The starting design is an 89-residue minibinder that lays its third helix across loops and helices of the bacterial thiosulfate sulfurtransferase GlpE.

Target: METFTEITPEQAFELVENEGGTLCDIRDARRYAYSHAQEAFHLTNESYGHLLDEVDYDEPLIIMCYHGVSSRNTAQFLVEQGFEQVYSVKGGFDGWVHAGLPIETAY

Starting binder: MEKKLRVEDVSDEEILEAAKNVKGWSKIFEKGGYKGESYGFYVYQLQDFAEYEGLELIEEGLDEEEIKEKLIKIMKEKIEEILEKLRKR

Folding the sequences together gives this model.
Amino acid sequence: METFTEITPEQAFELVENEGGTLCDIRDARRYAYSHAQEAFHLTNESYGHLLDEVDYDEPLIIMCYHGVSSRNTAQFLVEQGFEQVYSVKGGFDGWVHAGLPIETAY
Amino acid sequence: MEKKLRVEDVSDEEILEAAKNVKGWSKIFEKGGYKGESYGFYVYQLQDFAEYEGLELIEEGLDEEEIKEKLIKIMKEKIEEILEKLRKR
Repeated sequence: METFTEITPEQAFELVENEGGTLCDIRDARRYAYSHAQEAFHLTNESYGHLLDEVDYDEPLIIMCYHGVSSRNTAQFLVEQGFEQVYSVKGGFDGWVHAGLPIETAY
Repeated sequence: MEKKLRVEDVSDEEILEAAKNVKGWSKIFEKGGYKGESYGFYVYQLQDFAEYEGLELIEEGLDEEEIKEKLIKIMKEKIEEILEKLRKR
């Protein structure tokens, strides 16, 4: 049975840095633009086709929202689309910042 | 003739219920004639946005009814923004 895995912000960072993982941020454009995890891809209706072109189904795909709730639903959707290694970040971007992990800001 | 959702077609009660459950956002868009592939990730964005804004309002020290009133207004503005994007596509 295919399903996603919930991971910590630190584990998500390791997947991105060491395993070729793609970190996706599903938050609205204003919140994403203001601040987001370093190198996070803004996953939207408009960018989803680009994600499909860039990420192979066997590569790690890590989904982040603000608190780790909505990202679980998104992760399950992506599992259903055939992605083999889908993760959801516990605590979301809030948890990422609390963990002291790298961010990008609008300034 | 297909009728597209307008923000005024969404009741306050629908917004409050959808803020608790992502399926509520899907039902709102489907009532307006949109299919899953067209509203796609917007429902996940709305779920996350509603949670974030609700927590911010609680932090302001507002009572429950004030929080509901302000959240409804904020969510209607966000829905209108999304609908504008859907109309362009």

At one end of that helix, binder F41 and Y44 cover a patch around target T74. Midway, binder D48 hydrogen-bonds to the backbone of target Y66, and farther along, binder E53 forms a salt bridge with target R31.

All structures and outcomes here are a model's predictions, plausible but untested by experiment. Each step makes swaps in the template, the best design so far, and is compared with it. Residues belong to the binder unless marked as the target's.

## Step 1: Positions 44, 47, 52

With Y44Q, Q47L and Y52W, predicted affinity falls sharply. The model finds no reliable placement for the binder. Leucine cannot make Q47's hydrogen bonds to target S70 and N73, and glutamine lacks the ring that lay against target N73 and T74, so either loss could matter.

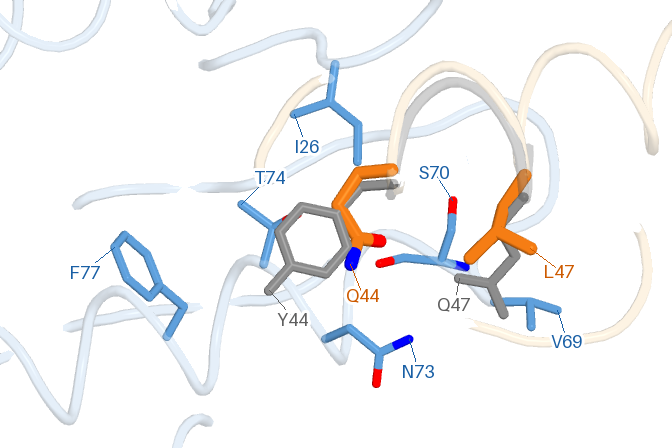
Y44Q and Q47L near target S70, N73 and T74, with old side chains gray, new ones orange and target residues blue. Dashes in these pictures mark polar contacts in a single prediction; only those that persist from model to model count as bonds in the text.

## Step 2: Positions 38, 44, 52

S38D, Y44A and Y52E make binding less likely, by the model. The pose becomes uncertain, plausibly because the rings resting on target T74 and Y66 are both gone.

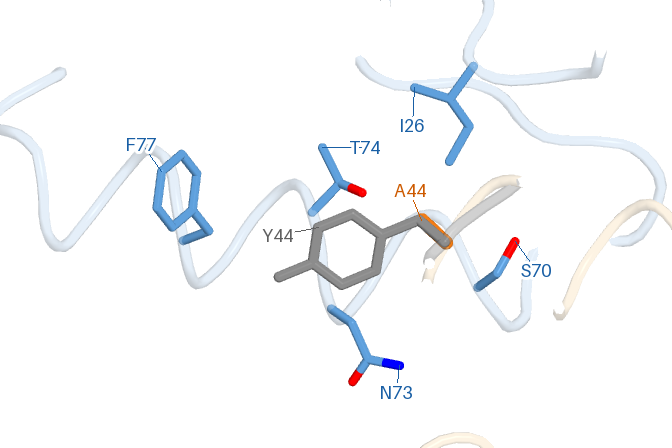
Y44A beside target N73, T74 and F77.

## Step 3: Positions 44, 49, 52

Y44F, F49Y and Y52A raise predicted affinity, and all enter the template. F44 keeps the tyrosine's contacts and adds target F77, suggesting that a purely hydrophobic ring suits this patch. Y49 still meets target D28, A52 still touches target Y66, and E56 gains a salt bridge to target R31. No swap can be credited alone.

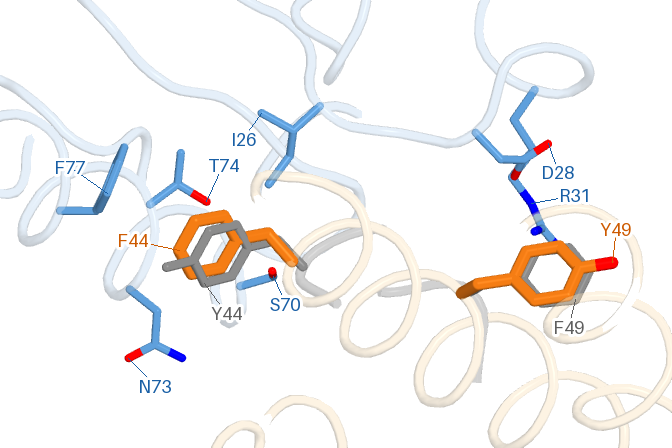
Y44F and F49Y with target D28, T74 and F77.

## Step 4: Positions 48, 53

After D48N and E53R, the design is far less likely to bind, by the model. No clear pose emerges. Asparagine removes the charge beside the backbone of target Y66, while arginine probably turns attraction to target R31 into repulsion.

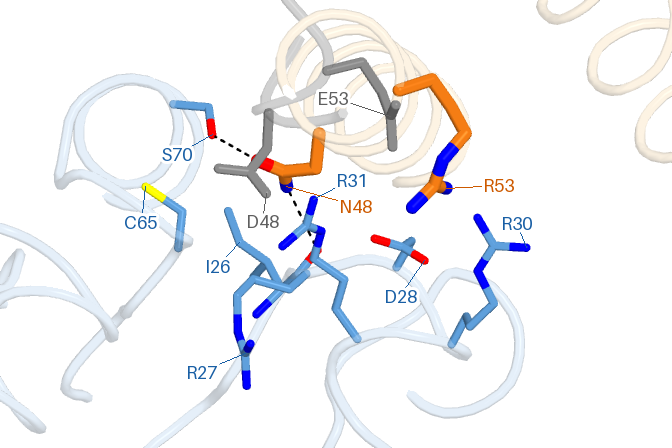
D48N and E53R near target R31 and C65.

## Step 5: Positions 44, 52, 53

F44A, A52E and E53K send predicted affinity steeply down. Placement is uncertain, but likely costs include losing the ring against target F77 and putting a positive lysine by target R31.

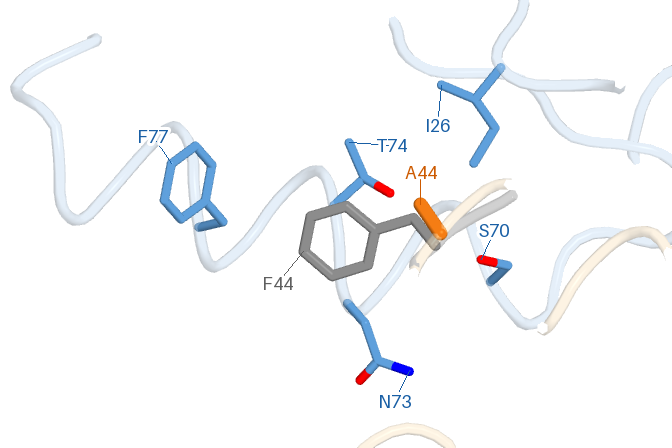
F44A overlaid on the template's pose, near target T74 and F77.

## Step 6: Positions 48, 89

Pairing D48L with R89N brings a large fall in predicted affinity. The binder has no settled position. R89, at the chain's end, only grazed target N45, so suspicion falls on leucine, whose side chain cannot hydrogen-bond to target Y66.

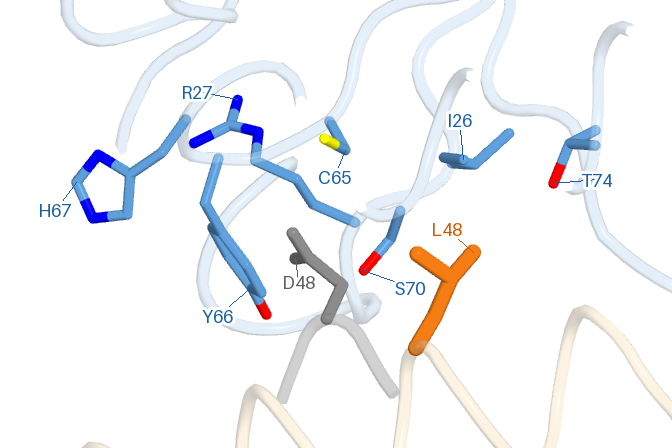
D48L beside target C65, Y66 and H67.

## Step 7: Positions 36, 53

With G36E and E53T, the design is more likely to bind, by the model, and becomes the template. T53 trades the salt bridge with target R31 for a hydrogen bond, and Y49 now leans on that arginine too. E36 brushes target F77, where glycine had no lasting contact. These small shifts do not clearly explain the gain.

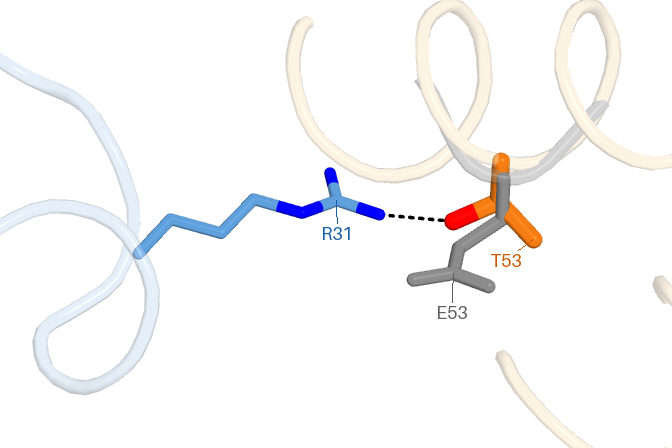
E53T beside target R31.

## Step 8: Positions 41, 49, 52

F41Y, Y49W and A52R cut predicted affinity heavily. F41 had nestled among target L43, T44, Y48, T74 and F77, where an added hydroxyl may fit poorly. All three side chains grow, so crowding is possible, though there is no dependable pose to check.

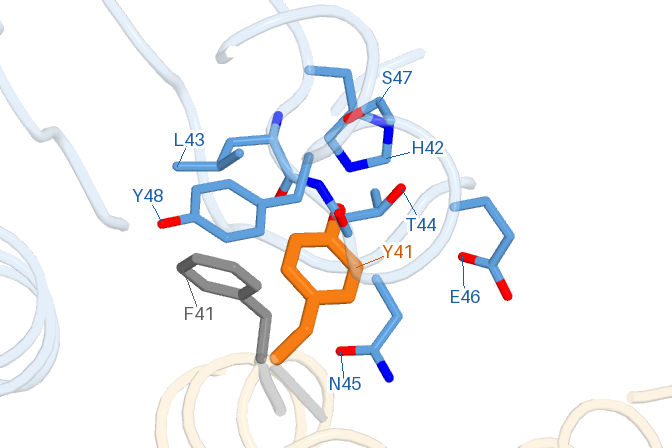
F41Y overlaid on the template's pose, near target L43, T44 and Y48.

## Step 9: Positions 38, 49

S38E and Y49F leave predicted affinity about level, and the template stands. E38 keeps the backbone hydrogen bond to target N45, which needs no particular side chain, and Y39 adds another. F49 stays against target D28 and R31, suggesting the hydroxyl is dispensable.

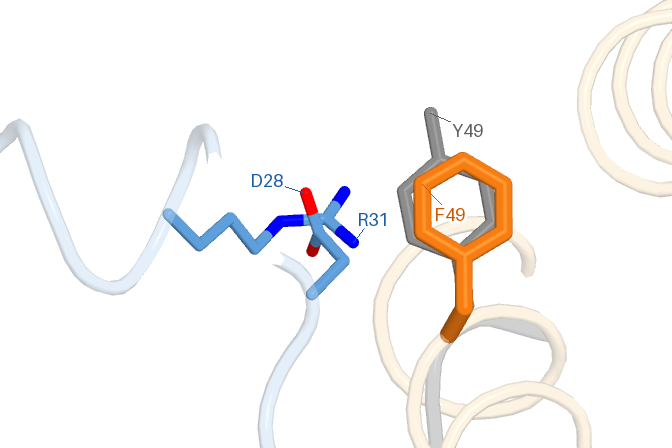
Y49F with target D28 and R31.

## Step 10: Positions 48, 81

D48N and E81D make binding much less likely, by the model. The pose is unresolved. E81, on the fourth helix, had no regular target contact, which points to D48N. Asparagine is nearly aspartate's size, so the likely loss is the negative charge, which makes aspartate a strong partner for backbone NH groups.

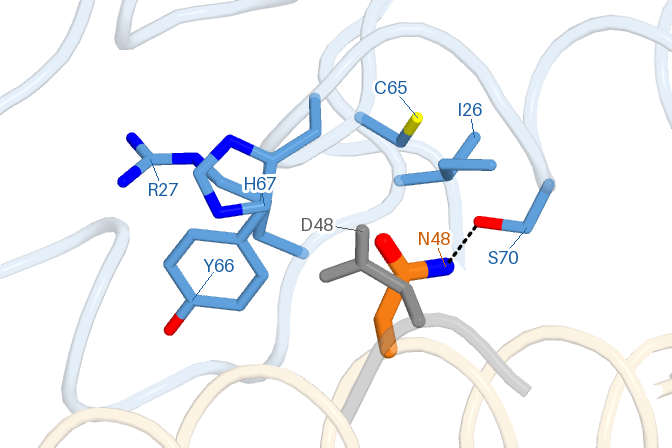
D48N near target C65, Y66 and H67.

## Step 11: Positions 44, 48, 55

Under F44R, D48N and L55F, predicted affinity plunges. The model cannot place this variant with confidence. Besides neutralizing D48, it puts a charge where F44 met target F77 and enlarges the residue that touched target H67.

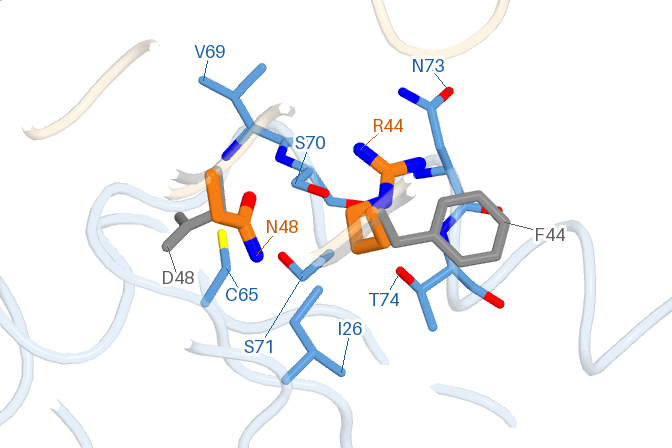
F44R and D48N overlaid on the template's pose, near target C65, S70 and T74.

## Step 12: Positions 38, 51, 52

S38V, E51F and A52W leave the design far less likely to bind, by the model. E51 and A52 lay against target V69 and Y66, respectively, and bulky rings may not fit there together. Without a trustworthy pose, that remains a guess.

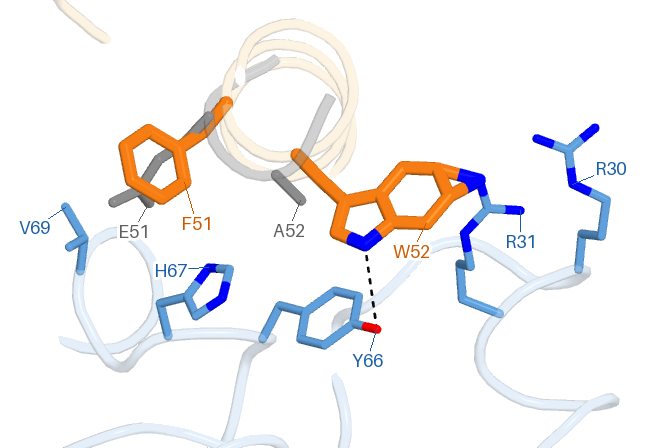
A52W and E51F near target Y66, H67 and V69.

## Step 13: Positions 39, 47, 48

Combining Y39W, Q47M and D48T lowers predicted affinity greatly. No convincing complex forms in the model. Y39 only skimmed target N45, so the likelier cause is disruption of the hydrogen bonds from Q47 and D48 to target S70, N73 and Y66.

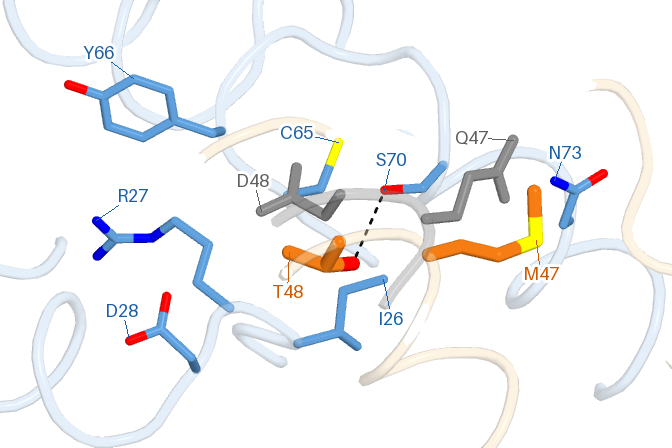
D48T and Q47M near target Y66, S70 and N73.

## Step 14: Positions 41, 52

With F41I and A52H, predicted affinity rises, and both swaps carry forward. Where alanine touched only target Y66, histidine also reaches target R31 and hydrogen-bonds to target H67. I41 gives up target L43, Y48 and T74 but sits against target T44, N45 and F77. Histidine's compact polar ring is an appealing explanation, although the swaps came together.

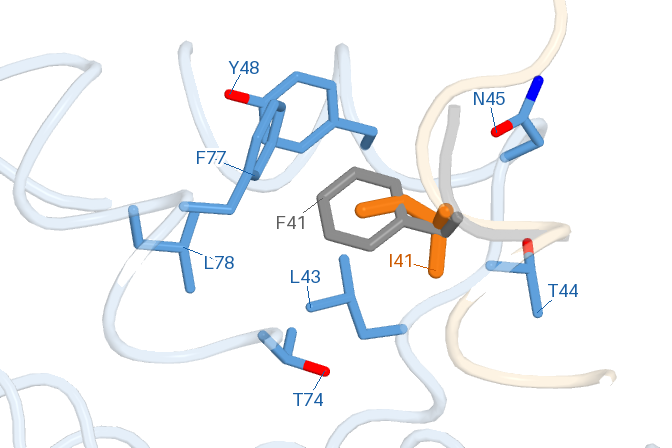
F41I among target T44, N45 and F77.

## Step 15: Positions 38, 40, 53

S38R, G40D and T53E make binding more likely, by the model, giving a new template. Glycine hardly reached target N45, whereas D40 hydrogen-bonds to it and rests on target F77. E53 restores the salt bridge to target R31. R38 loses its backbone bond to target N45, but E37 gains one, and I41 shifts from target F77 toward target L43 and Y48. The benefit may be shared among these changes.

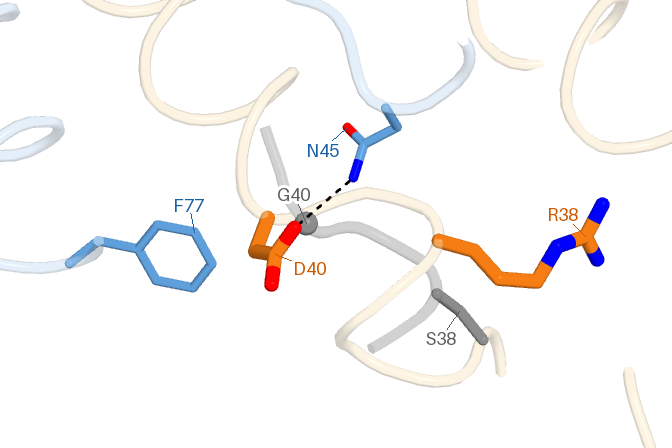
G40D and S38R with target N45 and F77.

## Step 16: Positions 41, 48

I41F and D48N produce a steep fall in predicted affinity. The binder's placement is again doubtful. Phenylalanine served at 41 in earlier templates, so the lost charge beside target Y66 is the stronger suspect.

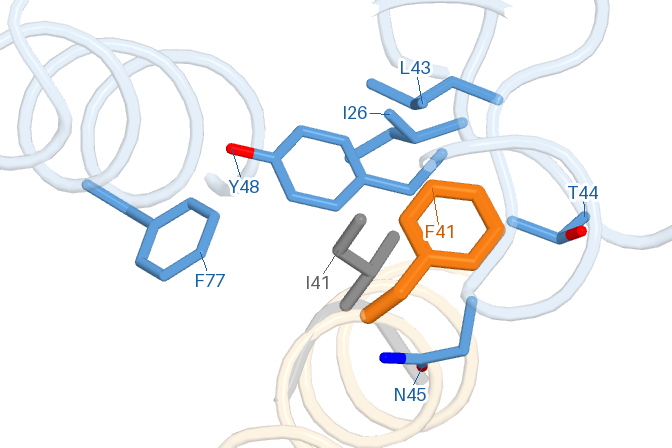
I41F overlaid on the template's pose, near target L43, N45 and Y48.

## Step 17: Positions 38, 52

After R38E and H52A, the design is much less likely to bind, by the model. A52 keeps target Y66 but loses the packing and hydrogen bond with target H67, and E51 lets go of that residue too. E38 regains a backbone bond to target N45. Earlier templates managed with alanine, so the penalty may depend on context, perhaps including the added negative charge near D40.

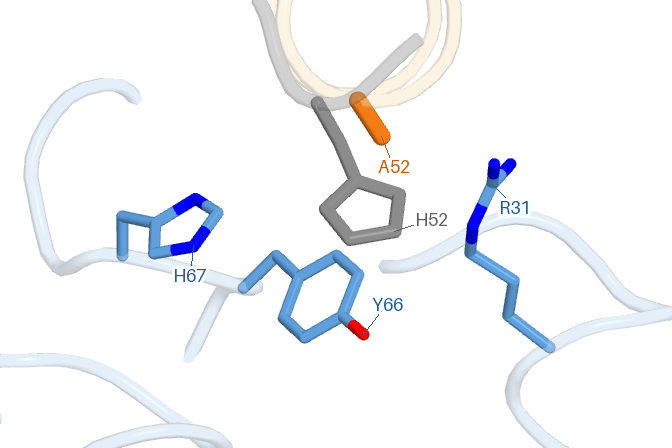
H52A beside target R31, Y66 and H67.

## Step 18: Positions 44, 48, 49

F44Y, D48N and Y49F drop predicted affinity a long way. These conservative swaps leave no reliable pose. Y44 and F49 both made contacts in the starting design, again implicating D48's link to target Y66.

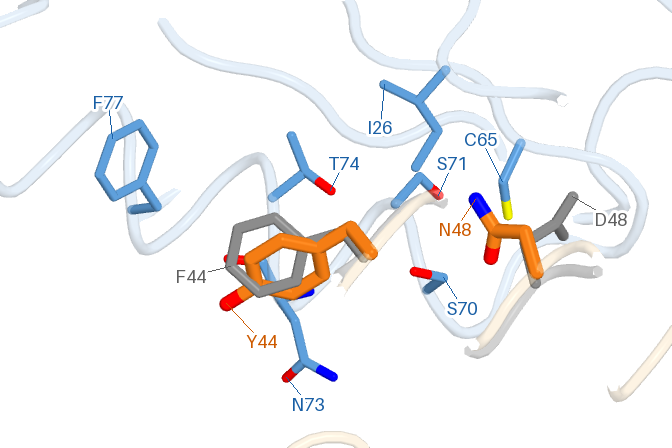
F44Y and D48N overlaid on the template's pose, near target C65, S70 and F77.

## Step 19: Positions 41, 48, 52

With I41H, D48F and H52S, binding is far less likely, by the model. The pose is unclear, but a polar ring may suit target L43 poorly, phenylalanine cannot replace D48's hydrogen bond, and serine may fall short of target H67.

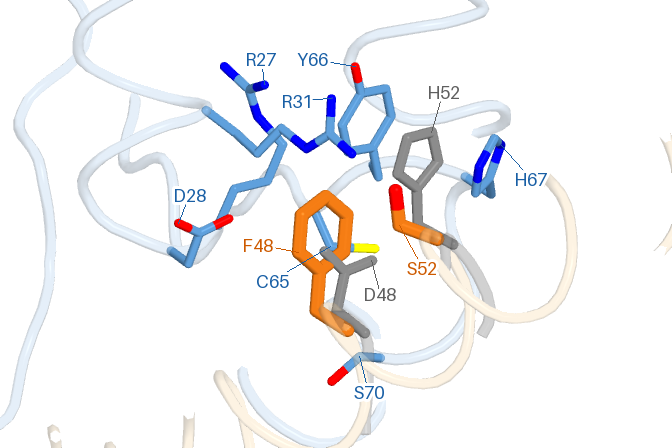
D48F and H52S overlaid on the template's pose, near target C65, Y66 and H67.

## What GlpE wants from a binder

The best design comes from step 15, with predicted affinity far above the start. It carries G36E, S38R, G40D, F41I, Y44F, F49Y and Y52H.

Final binder: MEKKLRVEDVSDEEILEAAKNVKGWSKIFEKGGYKEERYDIYVFQLQDYAEHEGLELIEEGLDEEEIKEKLIKIMKEKIEEILEKLRKR

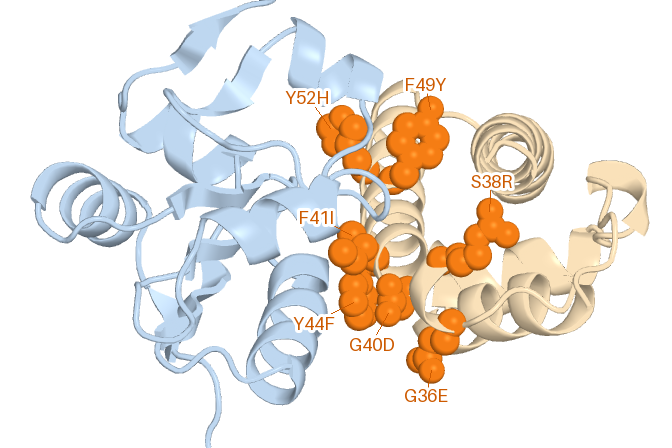
The final complex, with the target pale blue, the binder pale orange and side chains that differ from the start as orange spheres.

The predictions most consistently favor aspartate at binder position 48, against target C65 and the backbone of target Y66. Every variant replacing it fares far worse, even with asparagine, though each carries other swaps too. Around it, Q45 hydrogen-bonds to the backbone of target I26 and R27, and Q47 to target S70 and N73.

Toward the helix's start, the model favors hydrophobic side chains at 41 and 44, with isoleucine and phenylalanine in the best design, alongside hydrogen bonds from D40 and Y42 to target N45 and E46. At the other end it favors histidine at 52 for target Y66 and H67, tyrosine or phenylalanine at 49 against target D28, and glutamate or threonine at 53 for target R31.

The choices to avoid, all seen only in combinations, are losing the ring at 44, a hydrophobic residue at 47, tryptophan or a charged residue at 52, and a positive charge at 53.